The target is an ACT domain-containing protein from Planctomycetota.

Target sequence: MSMQMPETERGYVPPSVRQFSVFLDNRVGKMLELLEMLEAAPDVHVRATCVLDSSDHAVVRLVCDNADGARFALRQNDFTFSELDILVFELVTDGSLREALRFLLAAEVNIAFTYPINRTGDGPPAMAIAVDDHTFAGQILLRKGFSLLGETELT

Starting minibinder sequence: SRREFDKEYLKKNGYSEEQIRDILRHAGFSEEDIERIMKLDFTSEEGQAEYDEIAPGKRIVLGPARN

Nothing here comes from a binding experiment: every structure and every effect is a computed prediction.

Problem. With the starting binder as the baseline, what is the effect of the loop mutations R2H+Y15K?

Solution. The predicted effect is neutral, and the baseline stays. Binder H2 still packs against target R75 and hydrogen-bonds to its backbone, shedding arginine's like-charge pairing and adding a hydrogen bond to target D78. Binder K15 trades a faint touch on target T80 for a salt bridge with target D25. These attractive-looking contacts bring no net gain.

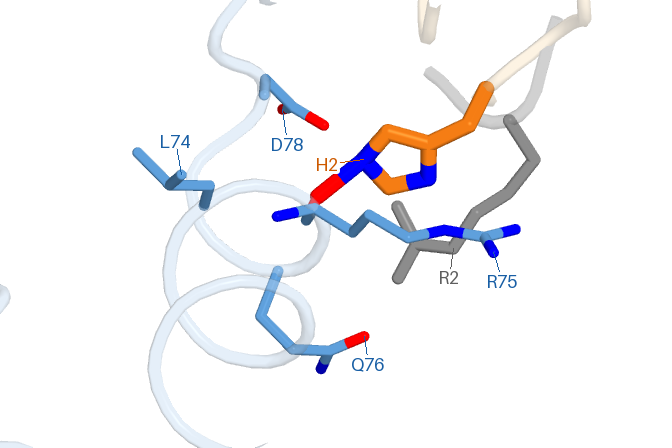
R2H beside target R75 and D78, with the old side chain in gray, the new one in orange and the target's residues in blue. Dashes in these pictures mark polar contacts in a single prediction; some don't hold up in repeat predictions, and the text doesn't count them.

Problem. What happens with A65K, in the binder's C-terminal loop?

Solution. The predicted effect is positive, and A65K enters the baseline. The alanine has no stable contact, and the lysine only grazes target D25. Elsewhere, binder R2 loses its packing and like-charge pairing with target R75. A better charge balance may help, but the contacts offer no firm explanation.

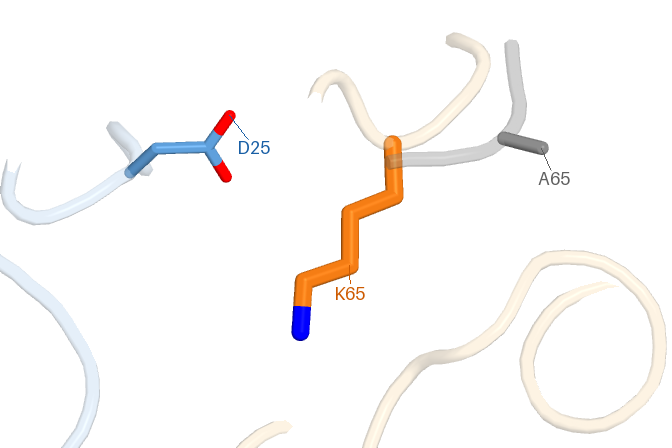
A65K near target D25.

Problem. How does I23Y, in the binder's second helix, compare with the baseline?

Solution. The predicted effect is strongly negative, so I23 stays. The isoleucine packs against target F23 and T80 while its backbone hydrogen-bonds to target S82. With tyrosine, no reliable bound arrangement emerges. The site probably needs a close fit that a large ring cannot provide.

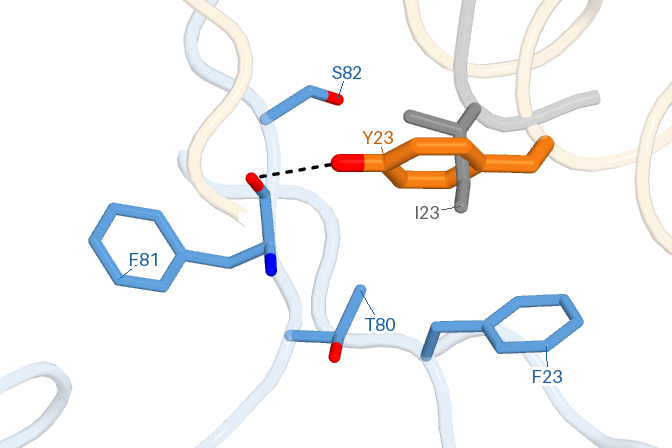
I23Y among target F23, T80, F81 and S82.

Problem. What follows from combining I23T+H26S in that helix with R66E near the binder's end?

Solution. A large negative effect is predicted, and the variant is dropped. Binder T23 keeps target F23 but loses T80 and S82. Binder H26 hydrogen-bonds to target S21 and packs against S21, F23 and V59; serine retains only F23 and adds a backbone hydrogen bond to target S82. Binder E66 removes a like-charge pairing with target K30 but scarcely reaches it. Thinner helix packing is a plausible cause, though no mutation is isolated.

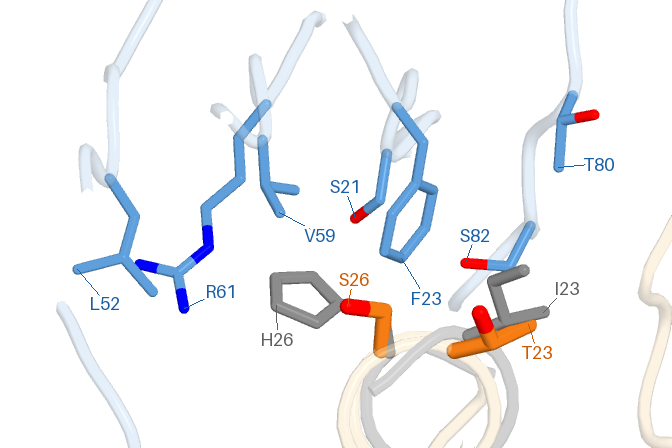
I23T and H26S facing target S21, F23, V59, T80 and S82.

Problem. How does the binder respond to V61T+L62A, in its strand and the following loop?

Solution. This pair has a positive predicted effect and joins the baseline. Binder T61 preserves valine's backbone pairing and packing with target F81, while adding a hydrogen bond to target R75. Threonine has a strand-friendly branched shape like valine's, plus a hydroxyl suited to a polar neighbor. Binder position 62 is marginal before and after, and binder R66 gains packing on target F79. The credit cannot be divided between the mutations.

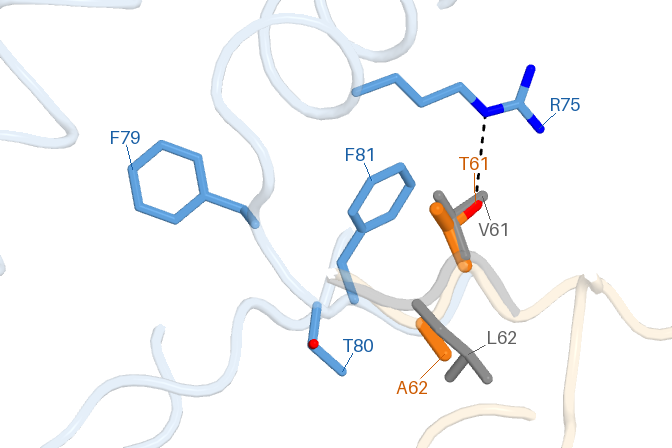
V61T and L62A alongside target R75, F79, T80 and F81.

Problem. What does Q19W+R59K do, changing the binder's second helix and strand together?

Solution. The prediction is essentially unchanged, as is the baseline. Binder Q19 rests on target H57, and tryptophan extends that contact to target F23, L24 and D25. Binder K59 preserves the backbone pairing and packing with target E83 and remains near the like charges of target R18 and R71. Covering more surface does not guarantee improvement.

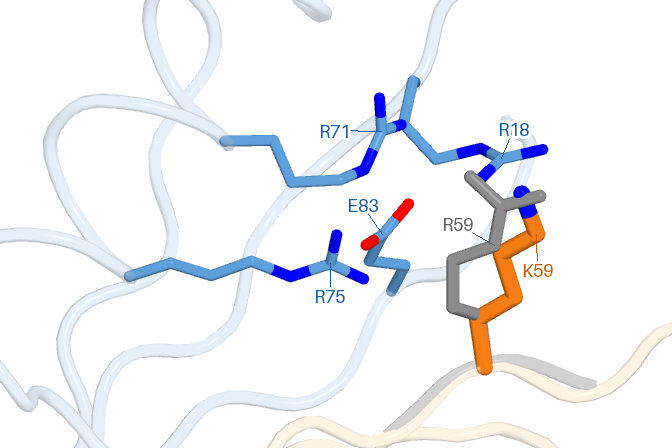
R59K near target R18, R71, R75 and E83.

Problem. What is the result of D22L+H26G, both in the binder's second helix?

Solution. The predicted effect is sharply negative, and neither is kept. Binder L22 gives up aspartate's hydrogen bond to target H57 but spreads from target F23 onto L52, H57, A58 and V59. Binder G26 has only a backbone hydrogen bond to target S21, and binder I23 loses its bond to target S82. The added hydrophobic contact apparently cannot replace the histidine, and glycine may also loosen the helix.

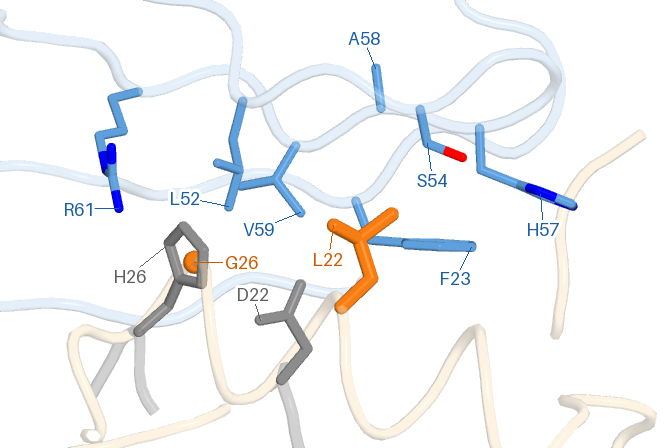
D22L and H26G opposite target F23, L52, H57 and V59.

Problem. How does the binder fare with Y15T+I23K+R66H?

Solution. The predicted effect is heavily negative, leaving the baseline in place. In the baseline, binder Y15 packs on and hydrogen-bonds to target T80, while binder R66 engages target F79 and the backbone of N77. The variant cannot be placed reliably. Putting a charge where binder I23 meets target F23 is a likely liability, although the other mutations may contribute.

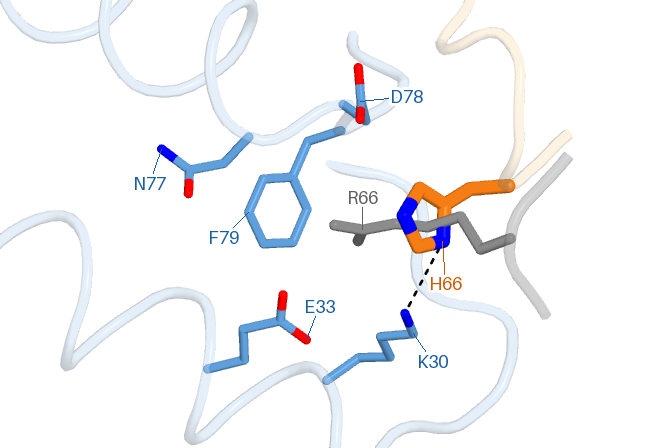
R66H near target K30, E33, N77 and F79.

Problem. What comes of H26L+R59N+A62Y, spread across the binder's helix, strand and loop?

Solution. The variant is discarded with a strongly negative predicted effect. Its binding geometry is too uncertain to interpret. Leucine cannot reproduce the side-chain hydrogen bond from binder H26 to target S21, but the shorter residue facing target E83 or the new bulk near target T80 could also matter.

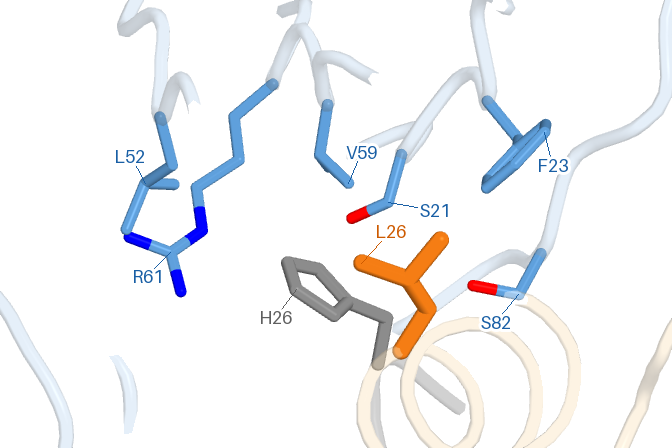
H26L by target S21, F23 and V59.

Problem. What does Q19R do in the binder's second helix?

Solution. Its predicted effect is negligible, so Q19 remains. The arginine keeps the packing on target H57, adding a salt bridge to target D25 and a hydrogen bond to the backbone of target D56. Together with the tryptophan variant, this suggests a tolerant position where extra contacts count for little.

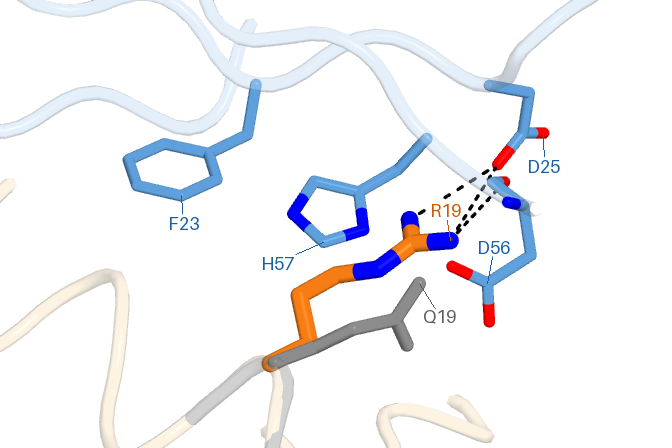
Q19R beside target D25, D56 and H57.

Problem. What is the effect of the binder loop mutations R2Y+F29L+R66K?

Solution. The predicted effect is positive, and all three pass into the baseline. Binder R2 has no lasting contact by now, whereas Y2 packs against target R75; aromatic rings often pair well with arginine. Binder K66 keeps target F79 and exchanges a hydrogen bond to the backbone of target N77 for a salt bridge with target E33. Position 29 makes no stable target contact either way. Either new interaction could explain the gain.

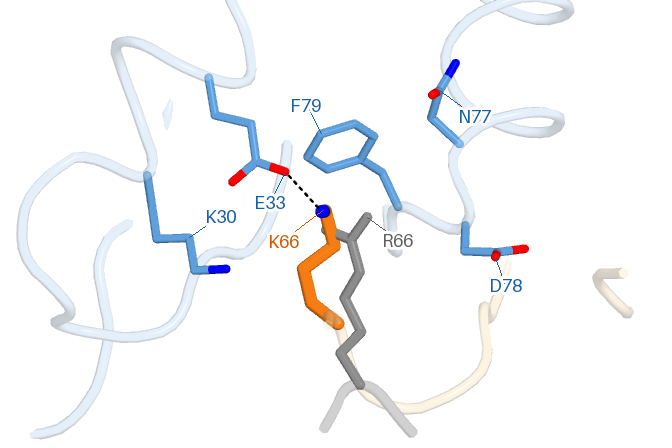
R66K among target K30, E33, N77 and F79.

Problem. What happens when Y2F removes the hydroxyl from the binder's new tyrosine?

Solution. The predicted effect is neutral, and Y2 is retained. Phenylalanine packs against target R75 as tyrosine does, suggesting that this contact relies on the ring and can do without the hydroxyl.

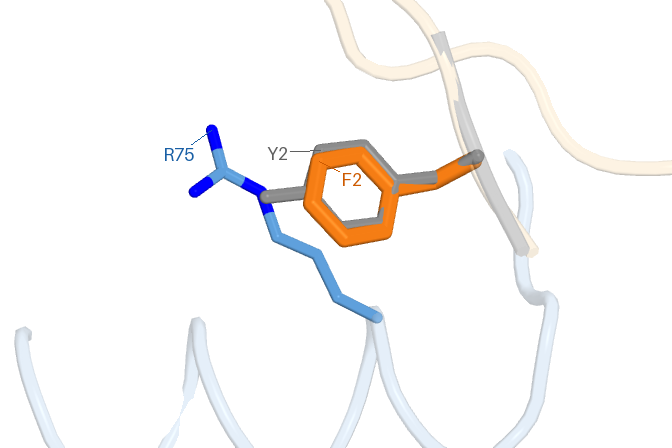
Y2F against target R75.

Problem. How does Y15T+T61Q, in a binder loop and the strand, compare?

Solution. A negative effect is predicted, so the baseline holds. Binder T15 loses tyrosine's hold on target T80. Binder Q61 still pairs with target F81 and packs on target R75, but loses the hydrogen bond to R75. Binder G63 also loses its backbone bond to target T80. These losses seem to outweigh new polar contacts with target D56 and D78.

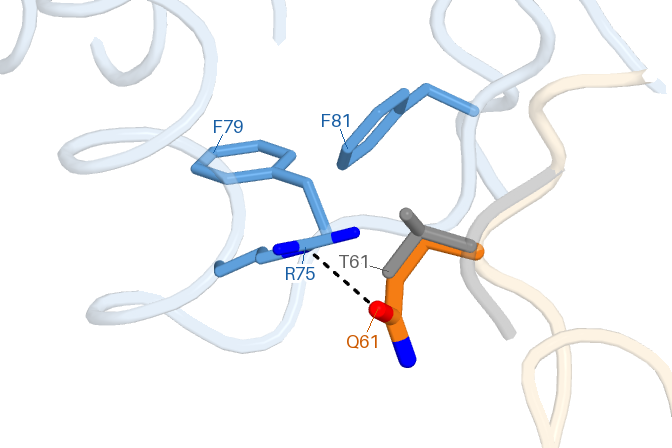
T61Q next to target R75, F79 and F81.

Problem. What results from S16A+H26K+R59I in the binder?

Solution. The predicted effect is negative and large, and the mutations are set aside. No trustworthy complex is obtained. Binder S16 has no regular target contact, so suspicion falls on replacing the histidine at target S21, F23 and V59, or the arginine at target E83.

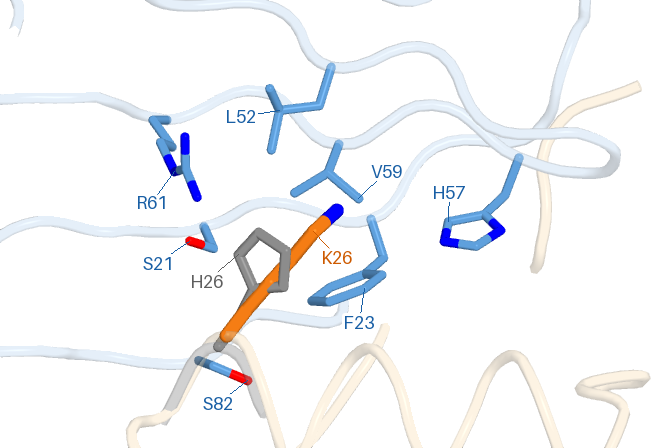
H26K near target S21, F23 and V59, with the variant superimposed on the earlier design's pose.

Problem. How does the binder's C-terminal loop respond to G63D+N67P?

Solution. The predicted effect is strongly negative, and neither mutation is adopted. Binder D63 keeps the backbone hydrogen bond to target T80 but presses a negative charge against target D78. Binder P67 loses asparagine's backbone bond to target K30, and binder P64 leaves target D78. Charge repulsion and a more constrained backbone are both plausible causes.

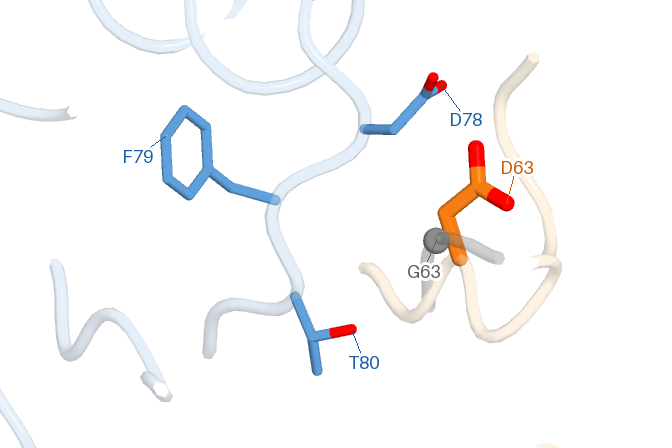
G63D beside target D78, F79 and T80.

Problem. What does I23A+K66H do to the binder's helix and tail?

Solution. The pair has a large negative predicted effect and is not kept. Binder A23 still contacts target F23 and S82, though with less hydrophobic bulk. Binder H66 loses the salt bridge with target E33 and the packing on target F79, merely brushing target D25 and K30. Binder T61 also loses its hydrogen bond to target R75. Either mutation could be responsible.

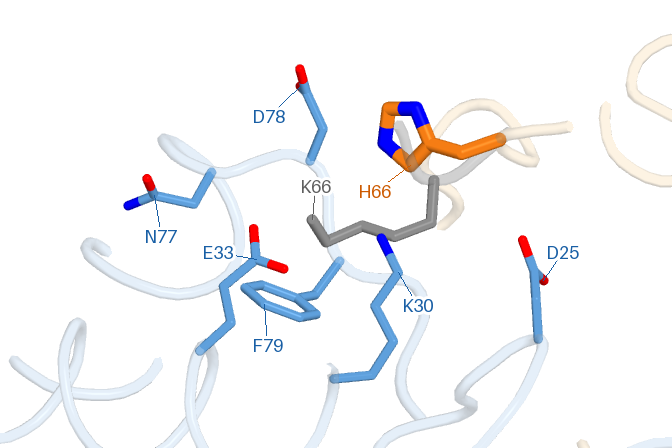
K66H near target D25, K30, E33 and F79.

Problem. What is the outcome of I60L+T61E in the binder's strand, together with K65A?

Solution. The baseline stands, because the predicted effect is steeply negative. Binder E61 forms a salt bridge with target R75 and stays paired with target F81. However, binder L60 weakens isoleucine's packing on target S82, and A65 undoes an earlier favorable mutation. Losing two strand-friendly branched residues may cost more than the salt bridge supplies.

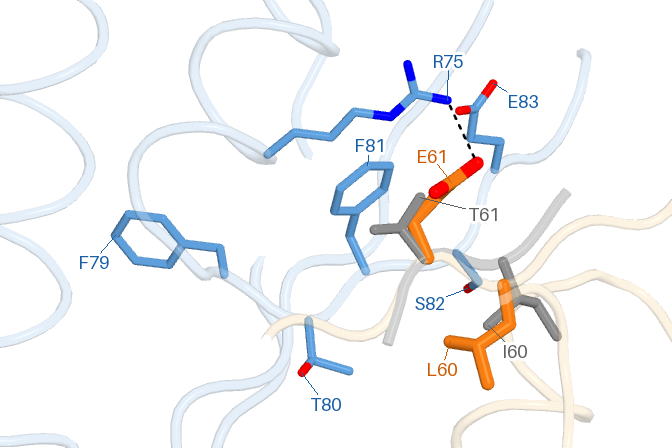
I60L and T61E along target R75, F81 and S82.

Problem. What does H26R do in the binder's second helix?

Solution. The predicted effect is strongly negative, so H26 stays. This mutation alone leaves the binder without a dependable placement. Given the smaller, hydrophobic and charged replacements in other variants, the likeliest reading is that histidine's compact ring suits both hydrogen bonding to target S21 and packing against target F23 and V59.

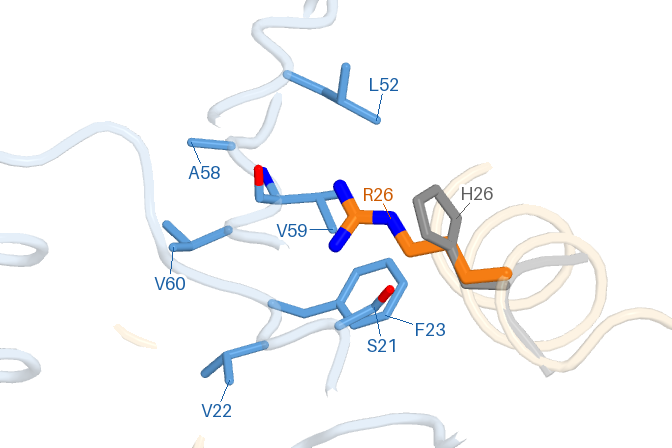
H26R near target S21, F23 and V59, with the variant superimposed on the earlier design's pose.

Problem. How does G28A+R59G, in a binder loop and the strand, affect the design?

Solution. The predicted effect is negative, and the baseline is unchanged. Binder position 28 only skims target L84 with either residue. Binder G59 keeps the backbone pairing with target E83 and escapes the like charges of target R18, R71 and R75, but loses its packing on E83. That loss, or a floppier strand, may outweigh the relief.

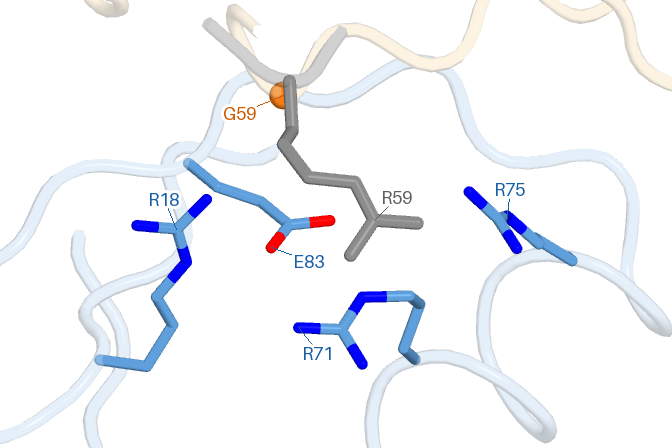
R59G near target R18, R71, R75 and E83.

The best design carries R2Y+F29L+V61T+L62A+A65K+R66K. It is predicted to be far better than the starting binder, with a confidently modelled interface.

Final sequence: SYREFDKEYLKKNGYSEEQIRDILRHAGLSEEDIERIMKLDFTSEEGQAEYDEIAPGKRITAGPKKN

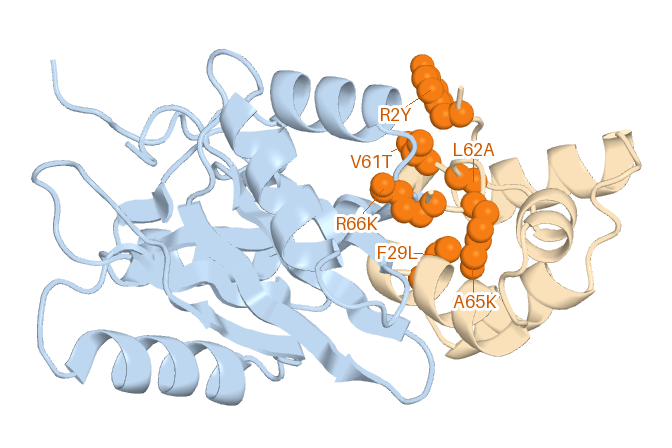
The final complex, with the target in pale blue, the binder in pale orange and side chains that differ from the start as orange spheres.

The predictions favor a binder whose helix fits closely against target S21, F23 and V59, with histidine at binder position 26 and isoleucine at 23. Every variant replacing either fares far worse, although only H26R and I23Y are isolated. Alongside, they favor a strand paired with target F81 and E83, carrying a long basic side chain at binder position 59, isoleucine at 60 and threonine at 61 to hydrogen-bond with target R75.

Around this core, the favored designs have an aromatic ring at binder position 2 for target R75, tyrosine at 15 for target T80, glycine at 63 and lysines at 65 and 66, the latter reaching target E33 and F79. Binder position 19 is tolerant. The predictions argue against placing an acid beside target D78, stripping side chains from the helix or strand, or trading the close fit at target F23 for extra contacts elsewhere.